# Shaping a minibinder against a bacterial DUF433 protein

The surface the binder covers on this bacterial DUF433 domain-containing protein is built from short helices and neighbouring loops. It mixes acidic and basic side chains with aromatic rings, aliphatic groups and glycines that leave the backbone accessible.

Target sequence: MAPPIGVVHSDPDILGGTPVFVGTRVPVKSLFDYLEGGDTLDEFLTQFPSVKREQAVAGLELARDTVLARARHPSGAAGMVSASG

Starting minibinder, 94 residues: QFFSEEDYKKLSKDEAIEILADAELFYKYGKLVAEKSKDKKMKRRFKDIIEIYENLKKKGKHKKEEIKELWKDYSEGEMKKFLVELNKYKKKEQ

Co-folded model of the target and the binder:
């Protein structure tokens, strides 16, 4: 499975190192906070037009894979085994 | 001071950014929103912005220009939601 291109990163010069979607200053956490608050993905993308749909979906897929990997391998390092399989 | 409720609807994107990028004002009223707002979405959103501002401060003396870059990735509509909520708590303090 090929990893998503240009999804998320931390850069100390961008928002003090807050993880963001690549090419933006939009925190990755914001996607999850908006969804958890009941907003749809489309609503999130409307509010943050610099985030591309494919980036947001790829971020969700990374999170999904991380959760699934953790459920299959419940160790302290589960968060590091996400989308690469 | 904040604008009246009617005045925030007339703000341009750049004017909204100028107000939101005032870190001192945002800390003062944004913390009240984060603590006391009945709007759970805005409560969480304000907590997140405050954390971002704190991270910028920890990196060193952050500048208004860097904070403005944060808000440029927000839609005008979303920024105005922040302003509406901030203004509610400014009025309650008076």
């Amino acid at each position: 499975m090929a990893p998503p291109i240009g999804v998320v990163h931390s850069d100390p010069d961008i928002l003090g190192g807050t993880p963001v979607f690549v090419g933006t200053r939009v925190p990755v956490k914001s996607l999850f906070d908006y969804l958890e608050g009941g907003d749809t993905l489309d609503e999130f993308l409307t509010q943050f037009p610099s985030v591309k749909r494919e980036q947001a979906v790829a971020g969700l897929e990374l999170a999904r894979d991380t959760v699934l990997a953790r459920a299959r391998h419940p160790s302290g390092a589960a968060g590091m085994v996400s989308a690469s399989g | 001071q904040f604008f009246s409720e009617e005045d925030y609807k007339k703000l341009s994107k750049d004017e909204a950014i100028e107000i939101l990028a005032d870190a001192e004002l945002f800390y003062k009223y944004g913390k009240l929103v984060a603590e006391k707002s009945k709007d759970k979405k805005m409560k969480r959103r304000f907590k997140d912005i405050i954390e971002i501002y704190e991270n910028l401060k920890k990196k060193g003396k952050h500048k208004k220009e860097e904070i403005k870059e944060l808000w440029k990735d927000y839609s005008e509509g979303e920024m105005k939601k922040f302003l509406v909520e901030l203004n509610k708590y400014k009025k309650k303090e008076q």

Every structure and binding outcome here comes from a prediction model, and none has been measured in an assay. Mutations are always in the binder, and each trial is compared with the current lead, the best design so far. The starting design has no reliable placement on the target.

## Trial 1: Gly77Leu + Lys81Ile

Two positions in the binder's sixth helix, neither with assignable contacts, become hydrophobic. The pair is predicted to be damaging. The binder still has no dependable pose, so contacts offer no explanation.

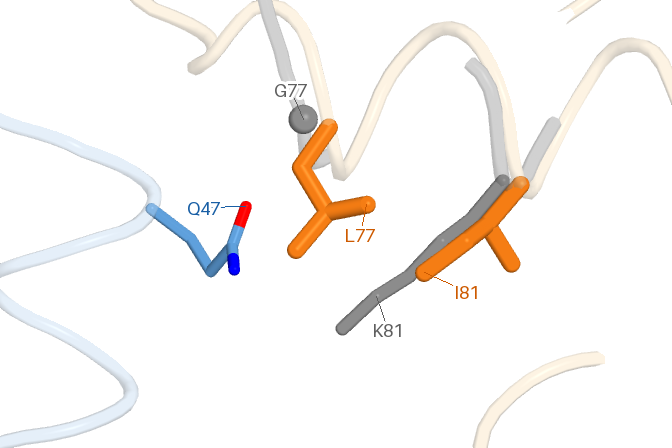
Gly77Leu + Lys81Ile near target Gln47, with old side chains in gray, new ones in orange and target residues in blue, as in all close-ups. Dashes in these pictures mark polar contacts in a single prediction; the text follows the consensus of the predictions, so the two can differ.

## Trial 2: Asn55Leu

Binder Asn55, in the fourth helix, likewise has no known partner. With leucine in its place, predicted affinity increases, and this design becomes the current lead. A defined complex emerges, with Leu55 resting against target Gly16. A nonpolar side chain probably covers this loop at a lower cost in shed water than an amide does.

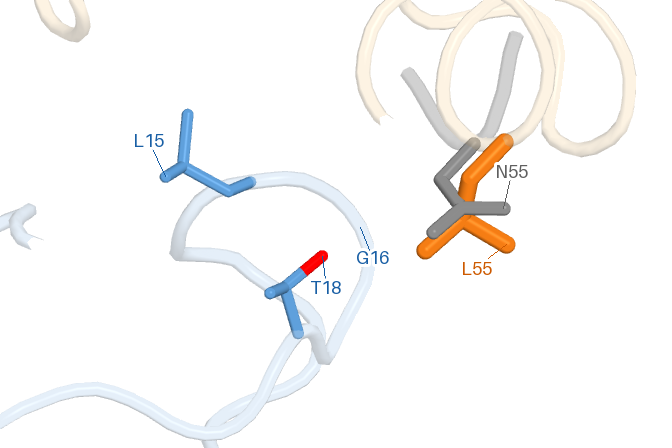
Asn55Leu with target Leu15, Gly16 and Thr18.

## Trial 3: Arg45Gln

Arg45, on the same binder helix, lies against target Tyr34 and forms a salt bridge with target Asp39. The modelled interaction gets much weaker, and the pose becomes uncertain. Glutamine is shorter and neutral, so it probably cannot both cover the ring and pair with the carboxylate.

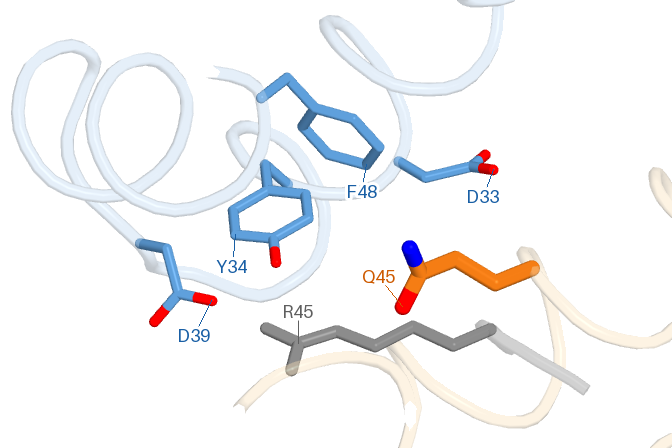
Arg45Gln with target Asp33, Tyr34, Asp39 and Phe48.

## Trial 4: Lys59Thr + Tyr74Ile

Binder Lys59 touches target Gly16 and hydrogen-bonds to its backbone, while Tyr74, in a binder loop, meets target Phe48. Predicted affinity decreases, and no clear docking remains. Losing the aromatic pairing is a plausible cause, although the threonine could also be responsible.

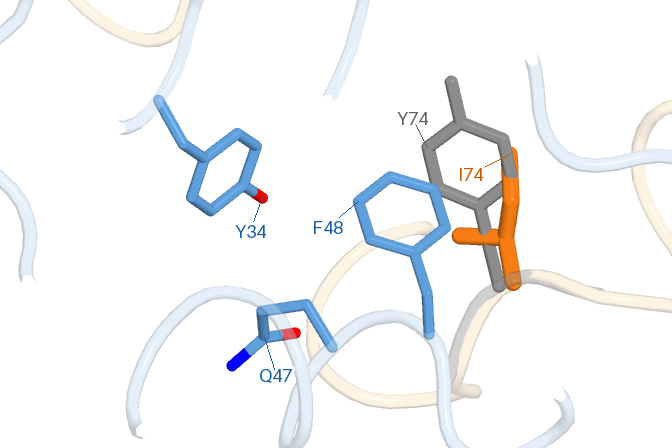
Tyr74Ile with target Tyr34, Gln47 and Phe48.

## Trial 5: Lys41Asn + Tyr74Trp

Binder Lys41, in the fourth helix, runs over target Gly37 and Gly38 to pair with Asp39; binder Tyr74 adjoins target Phe48. These mutations are predicted to be damaging, and the binder's position is no longer secure. Asparagine forfeits the salt bridge and tryptophan may be too bulky, but their effects cannot be separated.

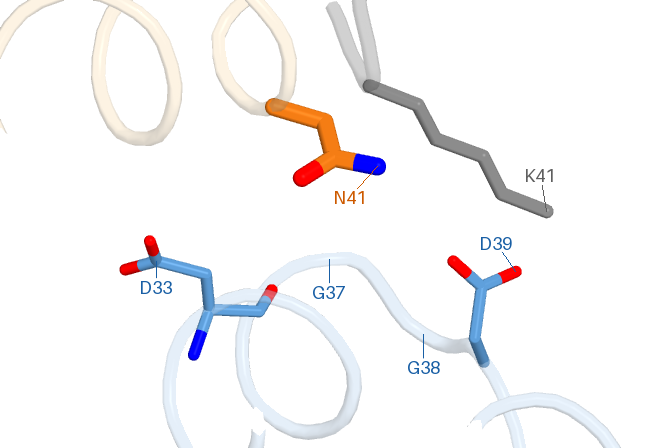
Lys41Asn with target Asp33, Gly37, Gly38 and Asp39.

## Trial 6: Arg44Trp + Leu55Ser

Binder Arg44, also in the fourth helix, forms salt bridges with target Asp33 and Glu36, and binder Leu55 covers target Gly16. Predicted affinity decreases sharply. The model cannot settle on a complex, perhaps because a charge anchor and a nonpolar contact disappear together.

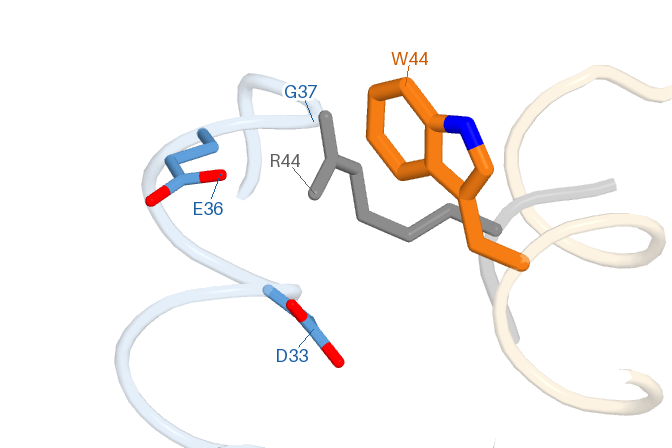
Arg44Trp with target Asp33, Glu36 and Gly37.

## Trial 7: Leu55Ile + Tyr74Leu

The binder residues facing target Gly16 and Phe48, respectively, are exchanged for other hydrophobic ones. The modelled interaction gets weaker and loses its defined geometry. Shape seems to matter at one site or both: isoleucine branches closer to the backbone than leucine, and leucine lacks tyrosine's flat ring.

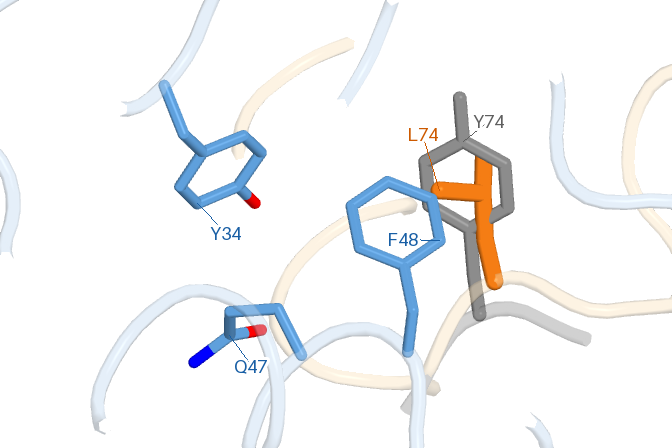
Tyr74Leu with target Tyr34, Gln47 and Phe48.

## Trial 8: Glu69Leu + Leu70Gln

In the binder's fifth helix, Glu69 leans on target Arg25 and Leu70 on target Leu15. The combination is predicted to be advantageous and becomes the current lead.

Leu69 stays against target Arg25. Gln70 keeps the contact with target Leu15 and adds hydrogen bonds to Arg25, including its backbone. Binder Asp73 gains contact with target Thr24, while binder Lys61 loses its salt bridge to target Asp13. The amide's hydrogen bonds could explain the gain, though neither mutation is tested alone.

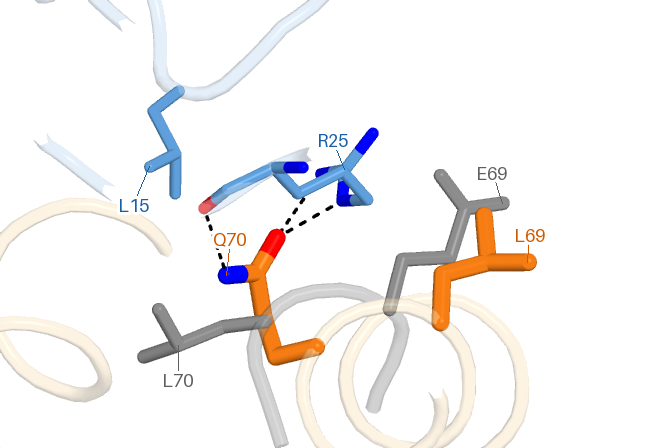
Leu70Gln + Glu69Leu with target Leu15 and Arg25.

## Trial 9: Arg44Glu + Tyr74Arg

In the current lead, binder Arg44 touches target Gly37, and binder Tyr74 sits against target Gln47 and Phe48. A large decrease in predicted affinity follows, leaving no trustworthy pose. Glutamate may be repelled by target Asp33 and Glu36, and arginine may be a poor substitute for the ring.

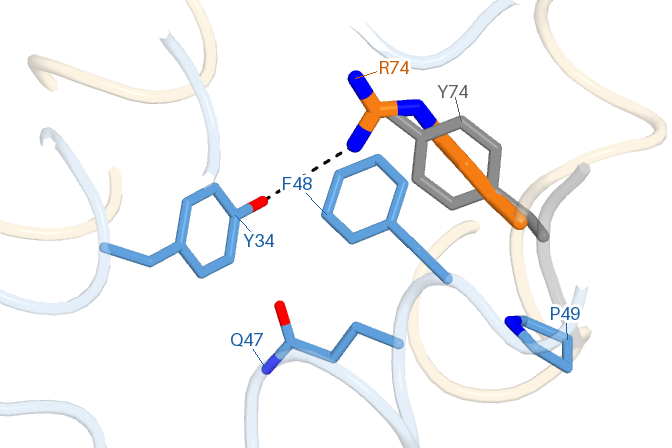
Tyr74Arg with target Tyr34, Gln47, Phe48 and Pro49.

## Trial 10: Asp73Leu

Binder Asp73, in the fifth helix, nestles among target Thr24, Val26 and Ser50, hydrogen-bonding to Ser50 and the backbone of Arg25. Leucine is predicted to be severely damaging. The complex becomes ill-defined, probably because a hydrocarbon of similar size cannot satisfy these polar partners.

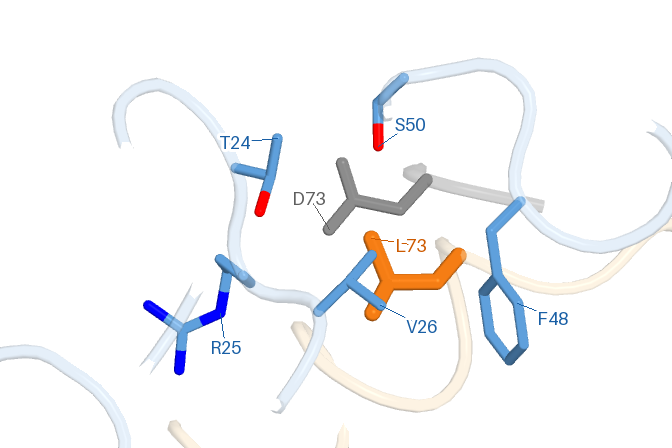
Asp73Leu with target Thr24, Arg25, Val26, Phe48 and Ser50.

## Trial 11: Glu66Met + Glu78Lys

Binder Glu66, in the fifth helix, makes a salt bridge with target Arg25, and Glu78, in the sixth, touches target Gln47. The modelled interaction gets far weaker, with no reliable arrangement left. The missing salt bridge or the added positive charge could be responsible.

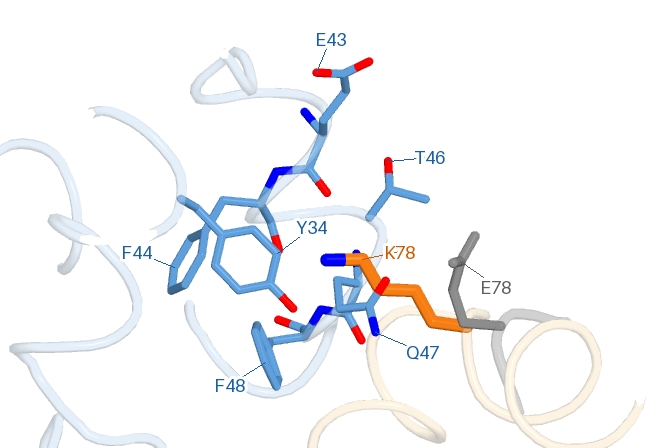
Glu78Lys laid onto the earlier design's pose, with target Tyr34, Glu43, Phe44, Thr46, Gln47 and Phe48.

## Trial 12: Lys59His + Glu66Lys

Binder Lys59 contacts target Gly16, and binder Glu66 pairs with target Arg25. Predicted affinity decreases greatly. His59 still reaches Gly16, but Lys66 finds no lasting partner, and binder Leu69 parts from Arg25. Repulsion between lysine and arginine is the likelier cause, though histidine may contribute.

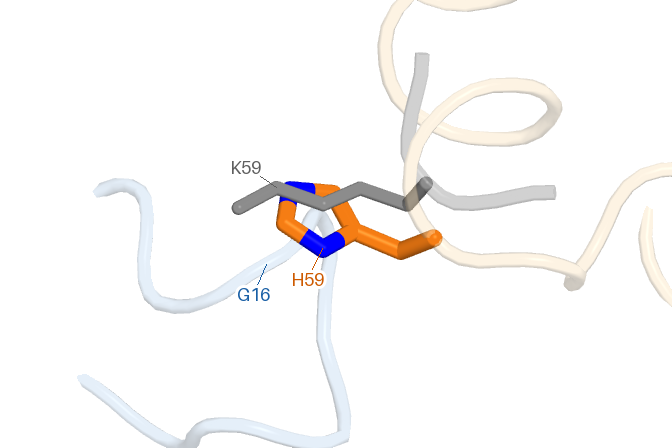
Lys59His with target Gly16.

## Trial 13: Asp73Asn + Tyr74Phe

Binder Asp73 hydrogen-bonds to target Ser50 and the Arg25 backbone, and binder Tyr74 borders target Gln47 and Phe48. One loses its charge and the other its hydroxyl. These small changes are predicted to be highly damaging, and the pose is lost. The site may need a true carboxylate, the tyrosine hydroxyl, or both.

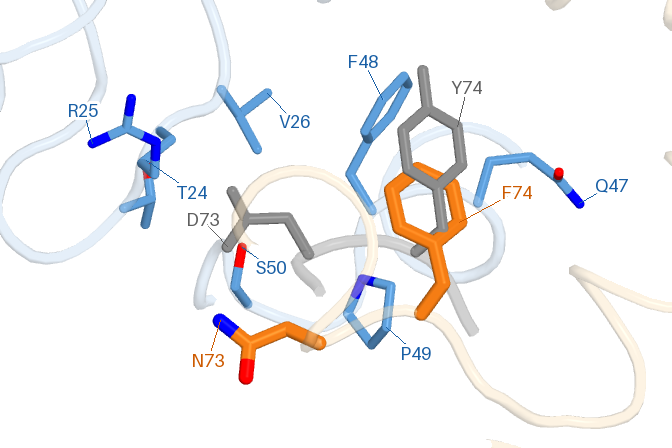
Asp73Asn + Tyr74Phe with target Thr24, Arg25, Val26, Gln47, Phe48, Pro49 and Ser50.

## Trial 14: Lys59Gln

Binder Lys59 rests on target Gly16, here without a hydrogen bond. The modelled interaction gets stronger, making this the current lead. Gln59 touches target Leu15 as well as Gly16 and hydrogen-bonds to the Gly16 backbone. Farther away, binder Lys40 meets target Gly37 and binder Glu78 meets target Thr46. A neutral side chain may sit more comfortably by this loop, so the hydrogen bond need not be the cause.

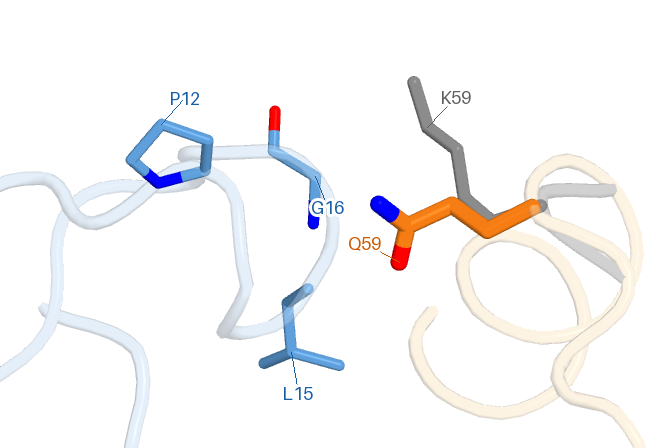
Lys59Gln with target Pro12, Leu15 and Gly16.

## Trial 15: Trp71Leu + Glu78Gly

Binder Trp71, in the fifth helix, has no persistent target contact, whereas binder Glu78 lies against target Thr46 and Gln47. Predicted affinity increases, and both mutations join the current lead.

Leu71 also stays clear of the target, and Gly78 only grazes Gln47. Binder Asp48, Leu55 and Asp73 gain contact with target Asp33, Thr18 and Arg25, respectively. Meanwhile, target Arg25 loses its salt bridge to binder Glu66 and its packing with binder Gln70. Smaller side chains may let the binder settle differently, but the contacts give no clear reason.

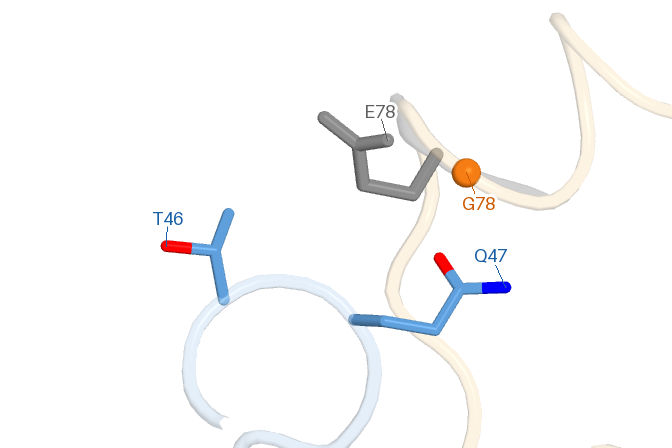
Glu78Gly with target Thr46 and Gln47.

## Trial 16: Arg44Lys + Met79Ala

Binder Arg44 now spans target Asp33, Glu36 and Gly37, forming salt bridges with the acids; Met79, in the sixth helix, makes no regular contact. The pair is predicted to be tolerated, with little change, and the current lead stands. Lys44 preserves those interactions and Ala79 remains off the interface, suggesting that either long, positive side chain serves at position 44.

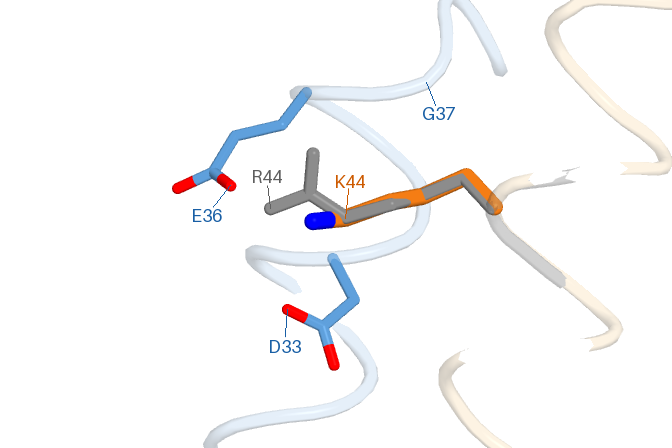
Arg44Lys with target Asp33, Glu36 and Gly37.

## Trial 17: Gln59Pro

Binder Gln59 touches target Leu15 and Gly16 and hydrogen-bonds to the latter's backbone. Predicted affinity is essentially unchanged, so glutamine stays. Pro59 makes no sustained contact with the target, which implies that the glutamine's interactions are dispensable in this design.

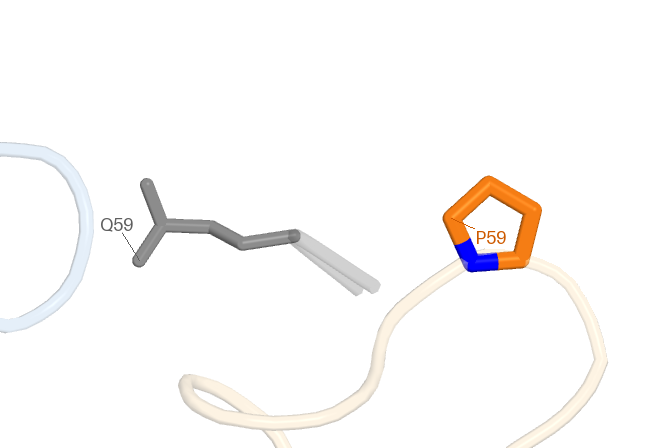
Gln59Pro with the old binder laid onto the new pose, and no target residue close enough to draw.

## Trial 18: Lys40Phe + Tyr74Lys

Binder Lys40, in the fourth helix, contacts target Gly37, and binder Tyr74 lines target Gln47 and Phe48. The modelled interaction gets weaker.

Phe40 merely brushes Gly37, while Lys74 touches Phe48 and hydrogen-bonds to target Tyr34. Binder Lys41 gains a backbone hydrogen bond with target Gly37, but binder Arg44 loses its packing on target Asp33, and binder Ser75 a hydrogen bond to target Gln47. The new bonds apparently fail to offset these losses, for which either mutation could be responsible.

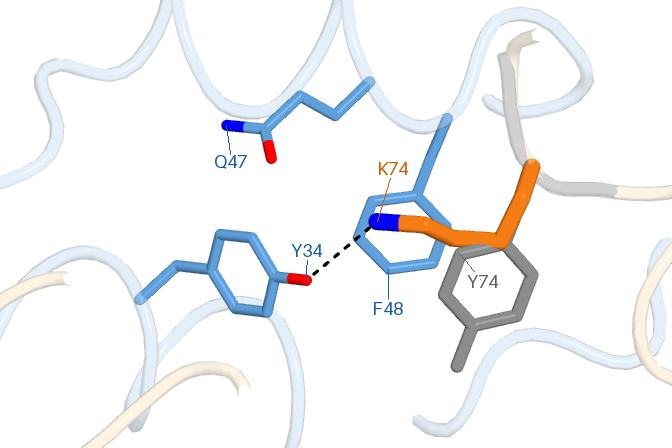
Tyr74Lys with target Tyr34, Gln47 and Phe48.

## Trial 19: Gln59Leu

Leucine replaces the binder amide that lies along target Leu15 and hydrogen-bonds to Gly16. The mutation is predicted to be tolerated, without gain, and is not kept. Leu59 touches both residues without the hydrogen bond, and binder Leu55 loses contact with target Thr18. Again, that bond appears optional.

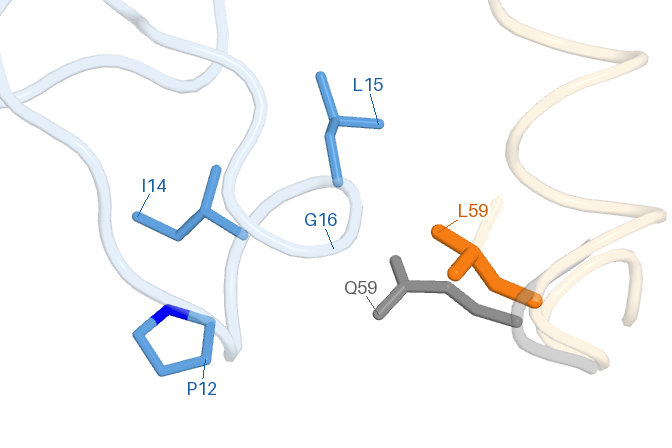
Gln59Leu with target Pro12, Ile14, Leu15 and Gly16.

## What this target asks of a binder

The best design comes from trial 15 and carries Asn55Leu + Lys59Gln + Glu69Leu + Leu70Gln + Trp71Leu + Glu78Gly. Its predicted binding is far better than that of the start, and its interface is modelled with confidence.

Final sequence: QFFSEEDYKKLSKDEAIEILADAELFYKYGKLVAEKSKDKKMKRRFKDIIEIYELLKKQGKHKKEEIKLQLKDYSEGGMKKFLVELNKYKKKEQ

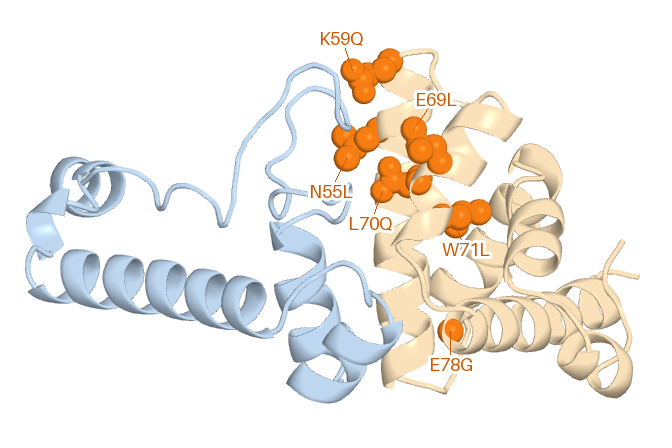
The whole final complex, with the target in pale blue, the binder in pale orange and side chains that differ from the start as orange spheres.

Along the target's acidic stretch, the predictions favor long, positive side chains: binder Lys41 opposite Glu43, arginine or lysine at 44 opposite Asp33 and Glu36, and Arg45 across Tyr34 and Asp39. Binder Glu51 adds a salt bridge to target Lys29, although it and binder Asp48 lie near the like-charged target Asp33; neither is varied here.

Over the target loop from Leu15 to Thr18, the predictions favor leucine at binder position 55, with Leu56 alongside. Position 59 accepts glutamine, leucine or proline about equally.

Around target Arg25 and Ser50, the favored groups are hydrogen-bond partners, binder Gln70 and especially Asp73, with Leu69 packed beside the arginine. Binder Tyr74 covers target Gln47 and Phe48, and binder Ser75 hydrogen-bonds to target Thr46 and Gln47. Every replacement of Tyr74 fares worse in the predictions, though always in company with another mutation.

The clearest changes to avoid are Arg45Gln and Asp73Leu, each predicted to be very damaging alone. Paired mutations also argue, less directly, against removing the positive charge at binder position 41 or 44, replacing Glu66 or Leu55, and giving up the tyrosine at 74.